# Shaping a nanobody against 8-oxo-dGTP diphosphatase

This site on 8-oxo-dGTP diphosphatase mixes hydrophobic, polar and charged side chains across strands, helices and a loop. The chemical problem is that burying nonpolar surface is favorable, whereas stripping water from a polar group is costly unless the binder supplies a new partner. All effects on binding described here, like the structures, were computed and never measured.

Target sequence: MKHLNIAVGIIRNPHQEIFITRRAADSHMAGFWEFPGGKVEAGETVEQALYRELLEETGIYVHQIQFVDVLEHRFSDRIVTLNFYLVEEWRGEPSGREGQLGRWVKQSELCENEFPEANASIIKLLLAQASRAL

Starting nanobody: QGQLVESGGGLVQPGGSLRLSCADAGDIISRSIMAWYRQAPGKERELVARINIFGITKYADFVKGRFTISRDNAKSTLYLQMNSLKPEDTAMYYCARIVIAYENRLRFYWGQGTRVTVSA

Computed backbone of the complex, before any changes:
Amino acid sequence: MKHLNIAVGIIRNPHQEIFITRRAADSHMAGFWEFPGGKVEAGETVEQALYRELLEETGIYVHQIQFVDVLEHRFSDRIVTLNFYLVEEWRGEPSGREGQLGRWVKQSELCENEFPEANASIIKLLLAQASRAL
Amino acid sequence: QGQLVESGGGLVQPGGSLRLSCADAGDIISRSIMAWYRQAPGKERELVARINIFGITKYADFVKGRFTISRDNAKSTLYLQMNSLKPEDTAMYYCARIVIAYENRLRFYWGQGTRVTVSA
Repeated sequence: MKHLNIAVGIIRNPHQEIFITRRAADSHMAGFWEFPGGKVEAGETVEQALYRELLEETGIYVHQIQFVDVLEHRFSDRIVTLNFYLVEEWRGEPSGREGQLGRWVKQSELCENEFPEANASIIKLLLAQASRAL
Repeated sequence: QGQLVESGGGLVQPGGSLRLSCADAGDIISRSIMAWYRQAPGKERELVARINIFGITKYADFVKGRFTISRDNAKSTLYLQMNSLKPEDTAMYYCARIVIAYENRLRFYWGQGTRVTVSA
């Protein structure tokens, strides 16, 4: 049984917008948006992986992070653990690096159907947080 | 680092209510996943309720509407409102802060606990 740890960054600006990315058109998975992030490599902590992946994928240097939640998905051949971090302080301007599209979306306007099923729980959490903000 | 200090336990009759509190000297409750666990004599510690930094809650199945976890970030205090208490709720109740440890596993920082006894 393989275990994969994934670091996922929820990059949120002061306007309550979240930065999301989408793979290049030639990947044909261009219909799905994603939060930036990636696999935790050997010898890395989840936080180190998050800092590395956000720099590589979006071009930002993260200053502070907050652990939001952890979600586990069980497949027949592996367990995938998604570690979600809120990122609200960084240097640089987020952009989709090398073949990725990037955009800001209002947290309240996230659409679960635009993301892979594995992200459904975190989308629901973000939507619930947005609806509770008065 | 602040210490988690629970209070509010005691003796109560079945059907009664208690409010547990968990405070720290630091400002970690607002920035952490927080939880209440309980441990009855001879049993393993079990989750009662948890709340993430977004304020989204999760409850153990046995709680089903009787208990409410909440937190007051201005006071750096976590609460567990317990209603309709039953004898099987008798346990030591622990406040916990949950973090990711270096080994990519959850680590728990526990308070010392507060005792709840539900008996006629």

Residues are numbered sequentially along each chain, not by an antibody scheme. Each mutant was made from, and compared with, the best design so far.

## 1. I33W

With I33W in CDR1, computed binding went down. Neither the starting design nor the mutant had a reliable bound position, so contacts could not explain the drop.

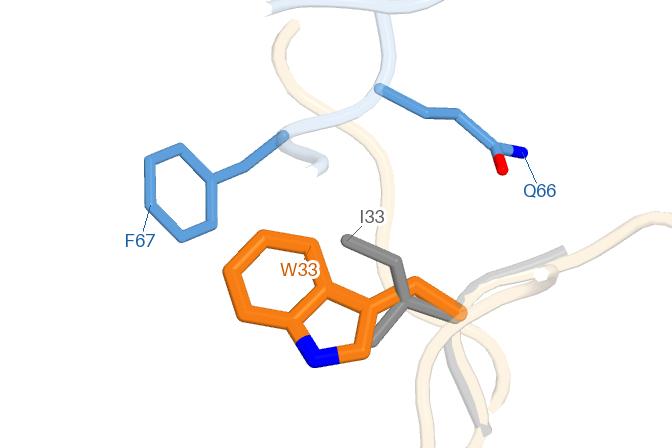
I33W near target Q66 and F67, with the old binder laid onto the new pose (old side chain gray, new orange, target residues blue). Throughout, dashed lines are the polar contacts of just the one model drawn; only those that persist from model to model count as bonds in the text.

## 2. R31K, R50L, I56L and I100T

Together, R31K, R50L, I56L and I100T were predicted to destabilize the complex. They spanned all three CDRs, and the binder's placement stayed too uncertain to interpret.

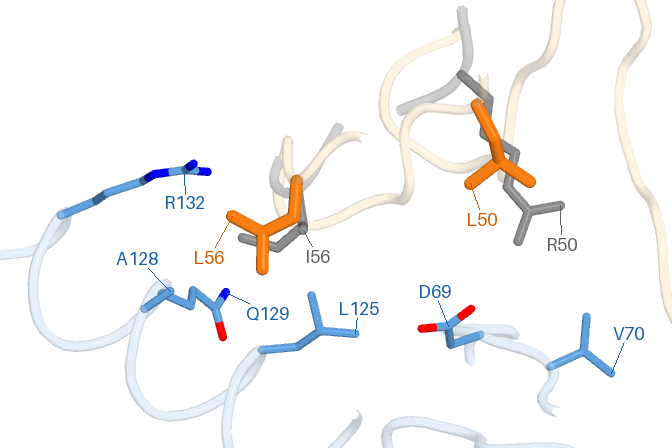
I56L and R50L with target D69, V70, L125 and R132.

## 3. R50D

The CDR2 charge reversal R50D lowered computed binding. Again there were no dependable contacts to examine, and the starting design was retained.

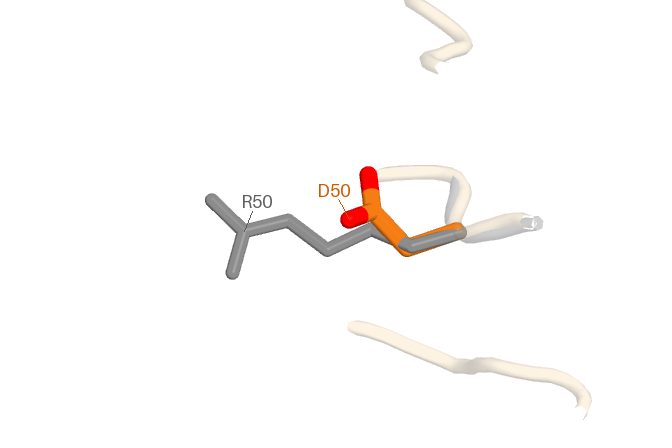
R50D, with the old binder laid onto the new pose and no target residue close enough to draw.

## 4. I53L and I100Y

Computed binding rose sharply with I53L in CDR2 and I100Y in CDR3, and both were carried forward. A well-defined complex emerged, with binder L53 against target Q66 and V68 and its backbone hydrogen-bonded to that of V68. Binder Y100 only grazed target F67. Leucine, which branches farther from the backbone than isoleucine, may have eased pairing with the target strand, although neither mutation was tested alone.

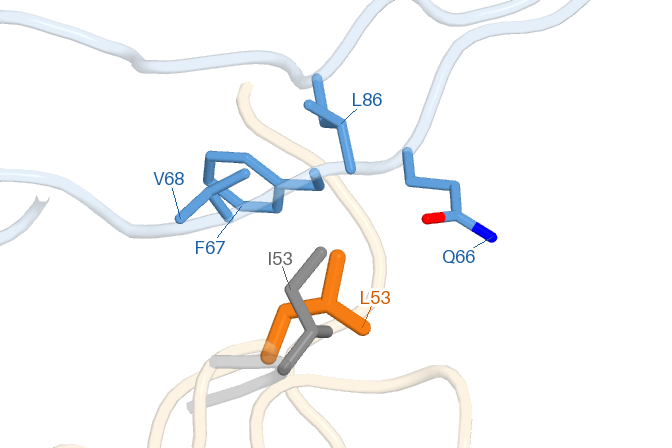
I53L with target Q66, F67, V68 and L86.

## 5. I56G

I56G in CDR2 was predicted to stabilize the complex and was kept. Isoleucine had rested on target A128, whereas glycine just brushed L125. Nearby, binder L53 gained target L86, and binder F54 exchanged target Q129 for I10. Removing the side chain probably let the loop settle onto more hydrophobic surface.

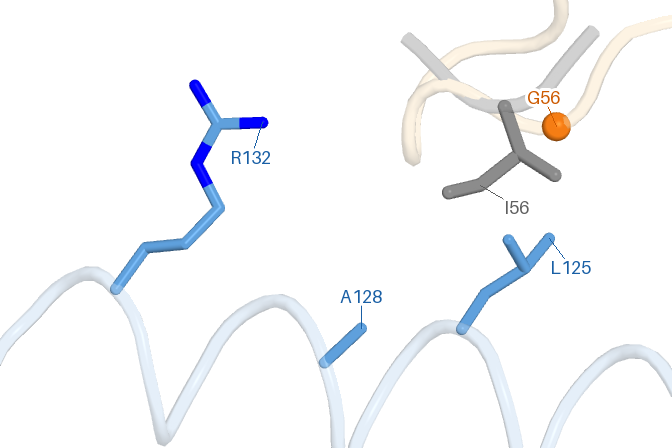
I56G with target L125, A128 and R132.

## 6. I33V, G55D, Y100I and Y102D

The combination of I33V, G55D, Y100I and Y102D raised computed binding and became the best design so far. In CDR2, D55 formed a salt bridge with target R132, where glycine had only skimmed L125. In CDR3, I100 packed against target V46 and F67, replacing tyrosine's glancing contacts with E47 and F67.

Binder V33 kept target F67 and V68 but lost D69, and binder D102 retained little of tyrosine's contact with target T45. The new charge pair and hydrophobic packing were plausible causes, but their contributions could not be separated.

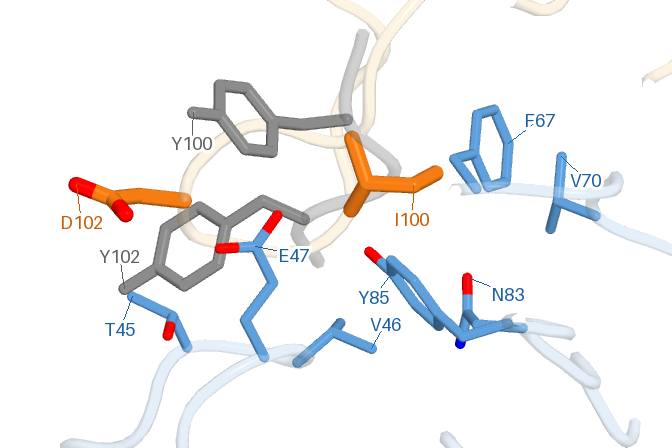
Y100I and Y102D with target T45, V46, E47 and F67.

## 7. R31Y, N52I, I98S and I100M

Computed binding fell steeply with R31Y, N52I, I98S and I100M, and the binder could no longer be placed reliably. Binder N52 had hydrogen-bonded to target D69, which an isoleucine side chain cannot do, and methionine may have disturbed the packing at position 100. Binder R31 and I98 had made only marginal contacts, though any of the mutations could have contributed.

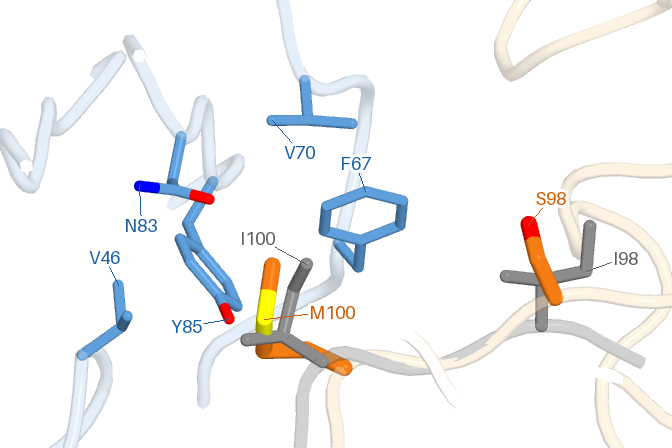
I100M and I98S with target V46, F67, V70, N83 and Y85.

## 8. F54T

F54T in CDR2 was predicted to destabilize the complex severely. The phenylalanine had lain against target I10, V68, L86, L125 and L126, a hydrophobic patch spanning strands and a helix. Small, polar threonine presumably could not cover it, and no clear binding mode remained.

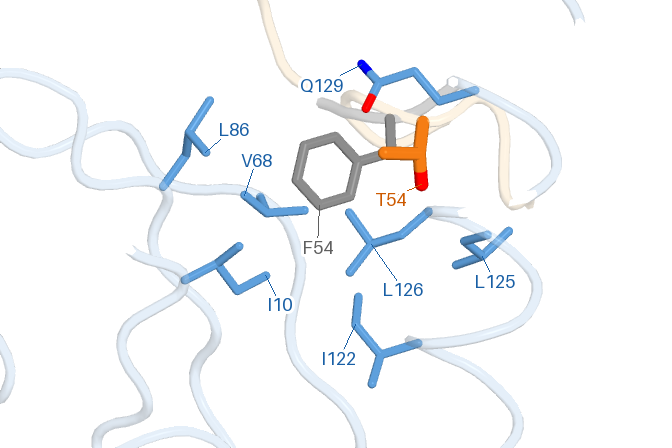
F54T with target I10, V68, L86, L125 and L126.

## 9. N52R, I98Y, I100F and D102Q

The mutant carrying N52R, I98Y, I100F and D102Q showed a large drop in computed binding and had no settled position. Bulkier residues may have disrupted the hydrogen bond from binder N52 to target D69, or crowded the space binder I100 had occupied beside target V46 and F67.

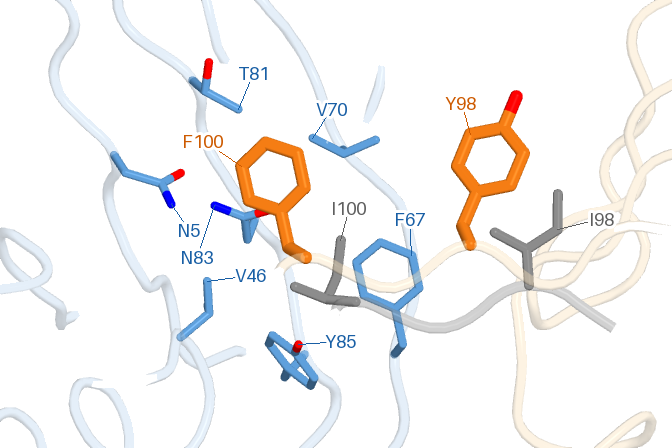
I100F and I98Y with target V46, F67, V70, N83 and Y85.

## 10. G56N and V99E

Pairing G56N with V99E sent computed binding far down. Binder N56 pressed on target L125, binder F54 shifted from L125 to Q129, and binder D55 lost its salt bridge. Position 99 in CDR3 grazed target F67 both before and after. A side chain at 56 may have displaced CDR2, although the added charge could also have mattered.

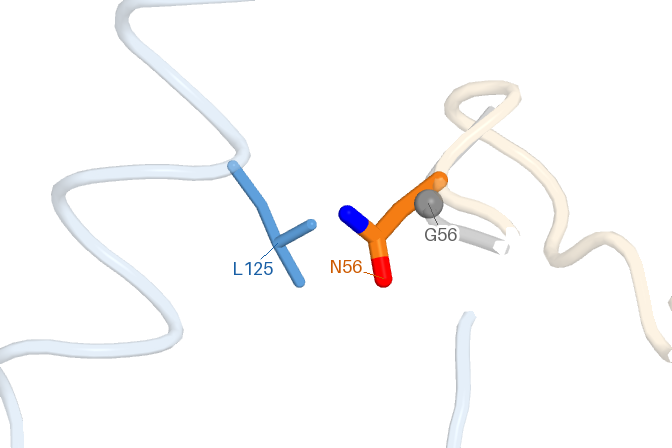
G56N beside target L125.

## 11. V33I, L53I, F54K and G56Y

V33I, L53I, F54K and G56Y were together predicted to weaken the complex greatly, leaving no trustworthy pose. Lysine was a likely mismatch for the hydrophobic patch under binder F54, since burying an unpaired charge is costly. However, this mutant also altered binder V33 and L53, both of which had covered target F67 and V68, and added bulk at 56.

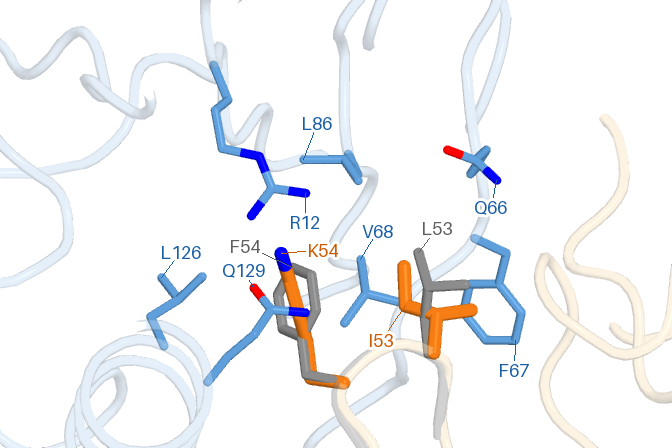
F54K and L53I, laid onto the earlier design's pose, with target F67, V68, L86 and L126.

## 12. F108E

Computed binding went up with F108E in CDR3, which was carried forward. Neither residue made lasting contact with the target, but binder L106 now packed against target F67. The benefit may have come indirectly, through a change in the loop's shape.

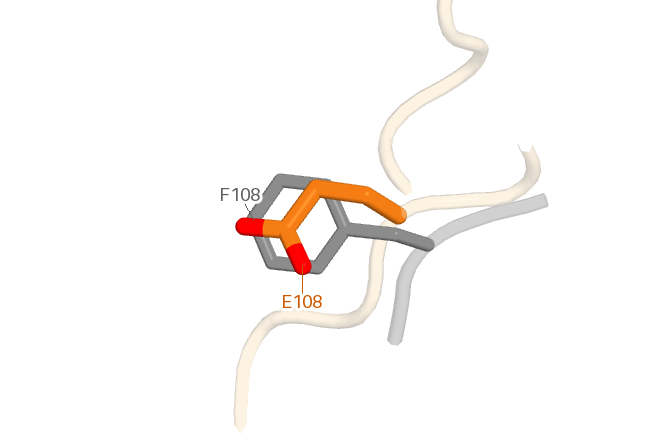
F108E, with no target residue near enough to show.

## 13. F54V

F54V was predicted to destabilize the complex. Valine held on to target V68 and L125 but lost I10, L86 and L126, while binder R31 gained packing against target Q66. Unlike threonine, it preserved a defined interface, suggesting that nonpolar character helped here but that size mattered too.

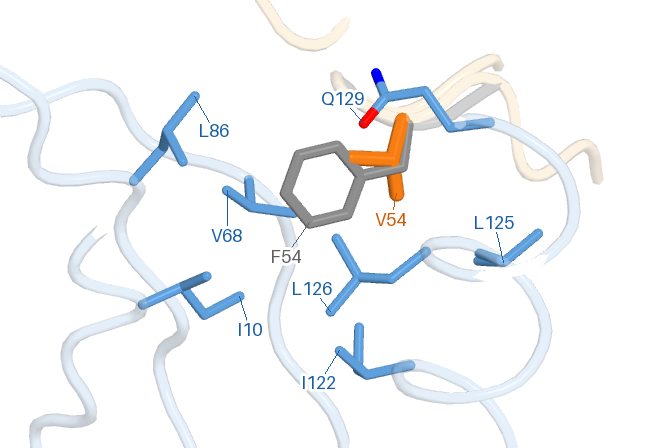
F54V with target I10, V68, L86, L125 and L126.

## 14. E103N

E103N in CDR3 increased computed binding and joined the best design so far. It removed a negative charge, but neither side chain consistently touched the target, so the contacts left the gain unexplained.

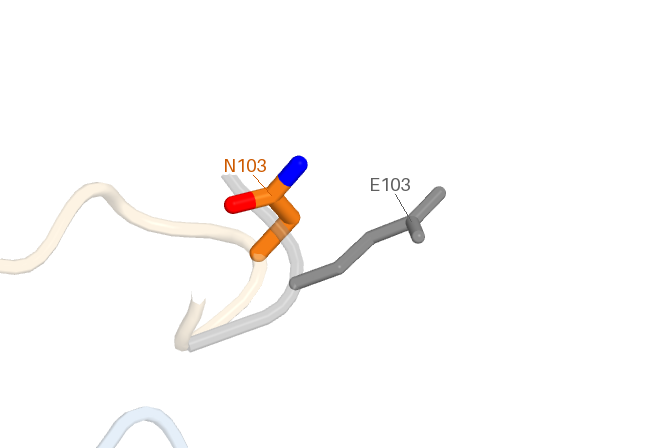
E103N, with no target residue within drawing range.

## 15. G56L and N104L

With G56L and N104L, computed binding dropped sharply. In CDR3, N104 had hydrogen-bonded to the backbone of target E44 and V46. Leucine packed against target N5, V40 and V46 but could not replace those bonds. Meanwhile, binder L56 leaned on target L125, and binder F54 picked up target Q129, as in mutant 10. Either mutation could have been costly.

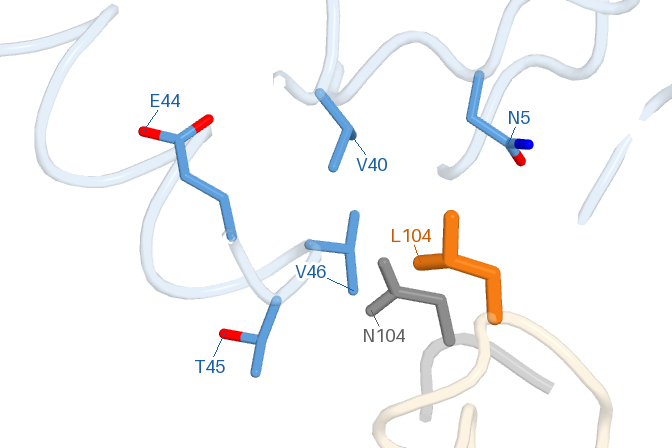
N104L with target N5, V40, E44, T45 and V46.

## 16. R50Q, D55G, N104T and L106F

A large destabilization was predicted for R50Q, D55G, N104T and L106F. The CDR2 mutations removed the salt bridges to target D69 and R132, while binder T104 and F106 no longer held steady contacts. Binder L53 also lost target F67, and binder I100 lost target N83 and Y85. The cost was probably spread across the interface.

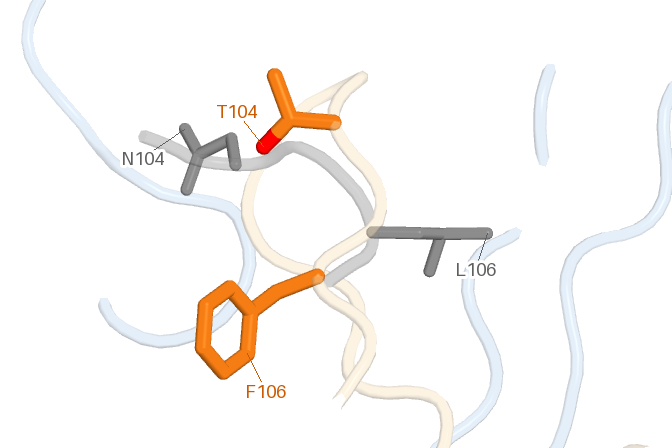
N104T and L106F, with the old binder laid onto the new pose and no target residue close enough to draw.

## 17. N104I

N104I alone drove computed binding far down. Isoleucine still met target V46, but the hydrogen bonds to the target backbone vanished, and binder V33, L53 and I100 each lost some packing. This suggested that asparagine anchored CDR3 and helped seat the rest of the binder.

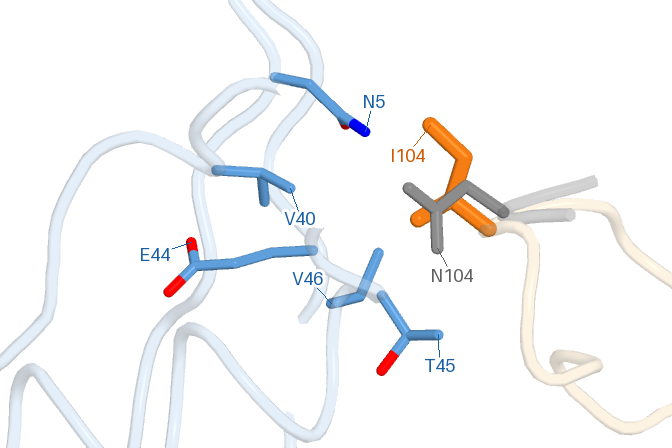
N104I with target E44, T45 and V46.

## 18. D102S

D102S in CDR3 left computed binding about the same and was not adopted. Serine, like aspartate, only brushed target T45, so the charge there appeared dispensable.

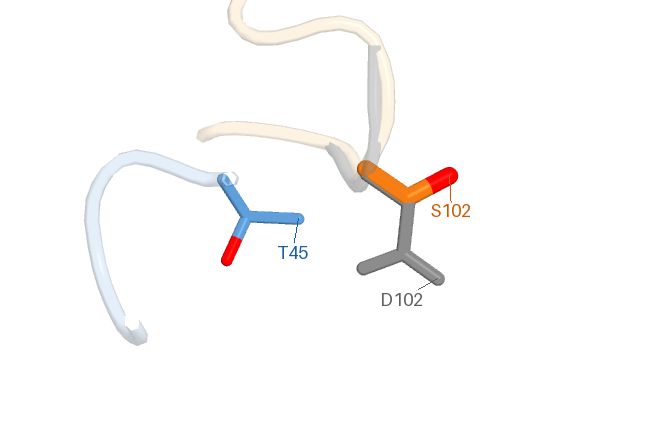
D102S beside target T45.

## The final design and what the target favors

The best design overall was mutant 14, with computed binding far above the start and a confidently predicted interface. It carried I33V, I53L, G55D, I56G, Y102D, E103N and F108E, while position 100 had returned to its original isoleucine.

Final nanobody: QGQLVESGGGLVQPGGSLRLSCADAGDIISRSVMAWYRQAPGKERELVARINLFDGTKYADFVKGRFTISRDNAKSTLYLQMNSLKPEDTAMYYCARIVIADNNRLREYWGQGTRVTVSA

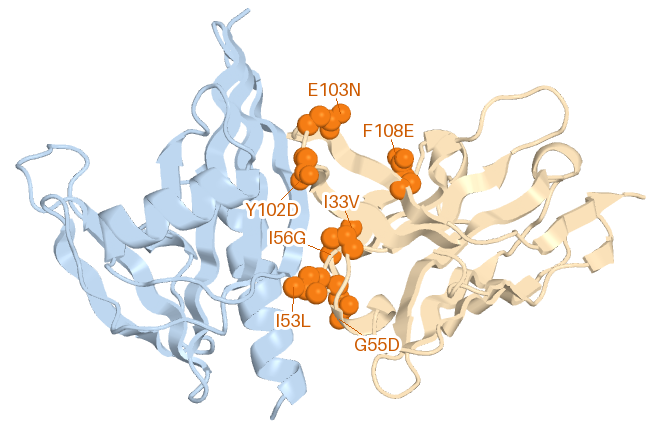
The final complex, with the target pale blue, the binder pale orange and side chains that differ from the start as orange spheres.

The predictions favored a hydrophobic center. Binder F54 supplied a large nonpolar ring for the patch around target I10, L86 and L126, and binder L53 combined packing with a backbone hydrogen bond to target V68. The aliphatic binder residues V33, I100 and L106 gathered around target F67.

Around this center, the favored design matched polar partners: binder R50 and N52 with target D69, binder D55 with target R132, and binder N104 with the backbone of target E44 and V46. Glycine at binder position 56 appeared to give CDR2 room to settle.

Single mutations most directly supported keeping the binder's F54, G56 and N104, while the other interface preferences rested mainly on contacts and combined mutations. The predictions argued against small or polar residues at 54, added bulk at 56, and trading the hydrogen bonds at 104 for hydrophobic contact.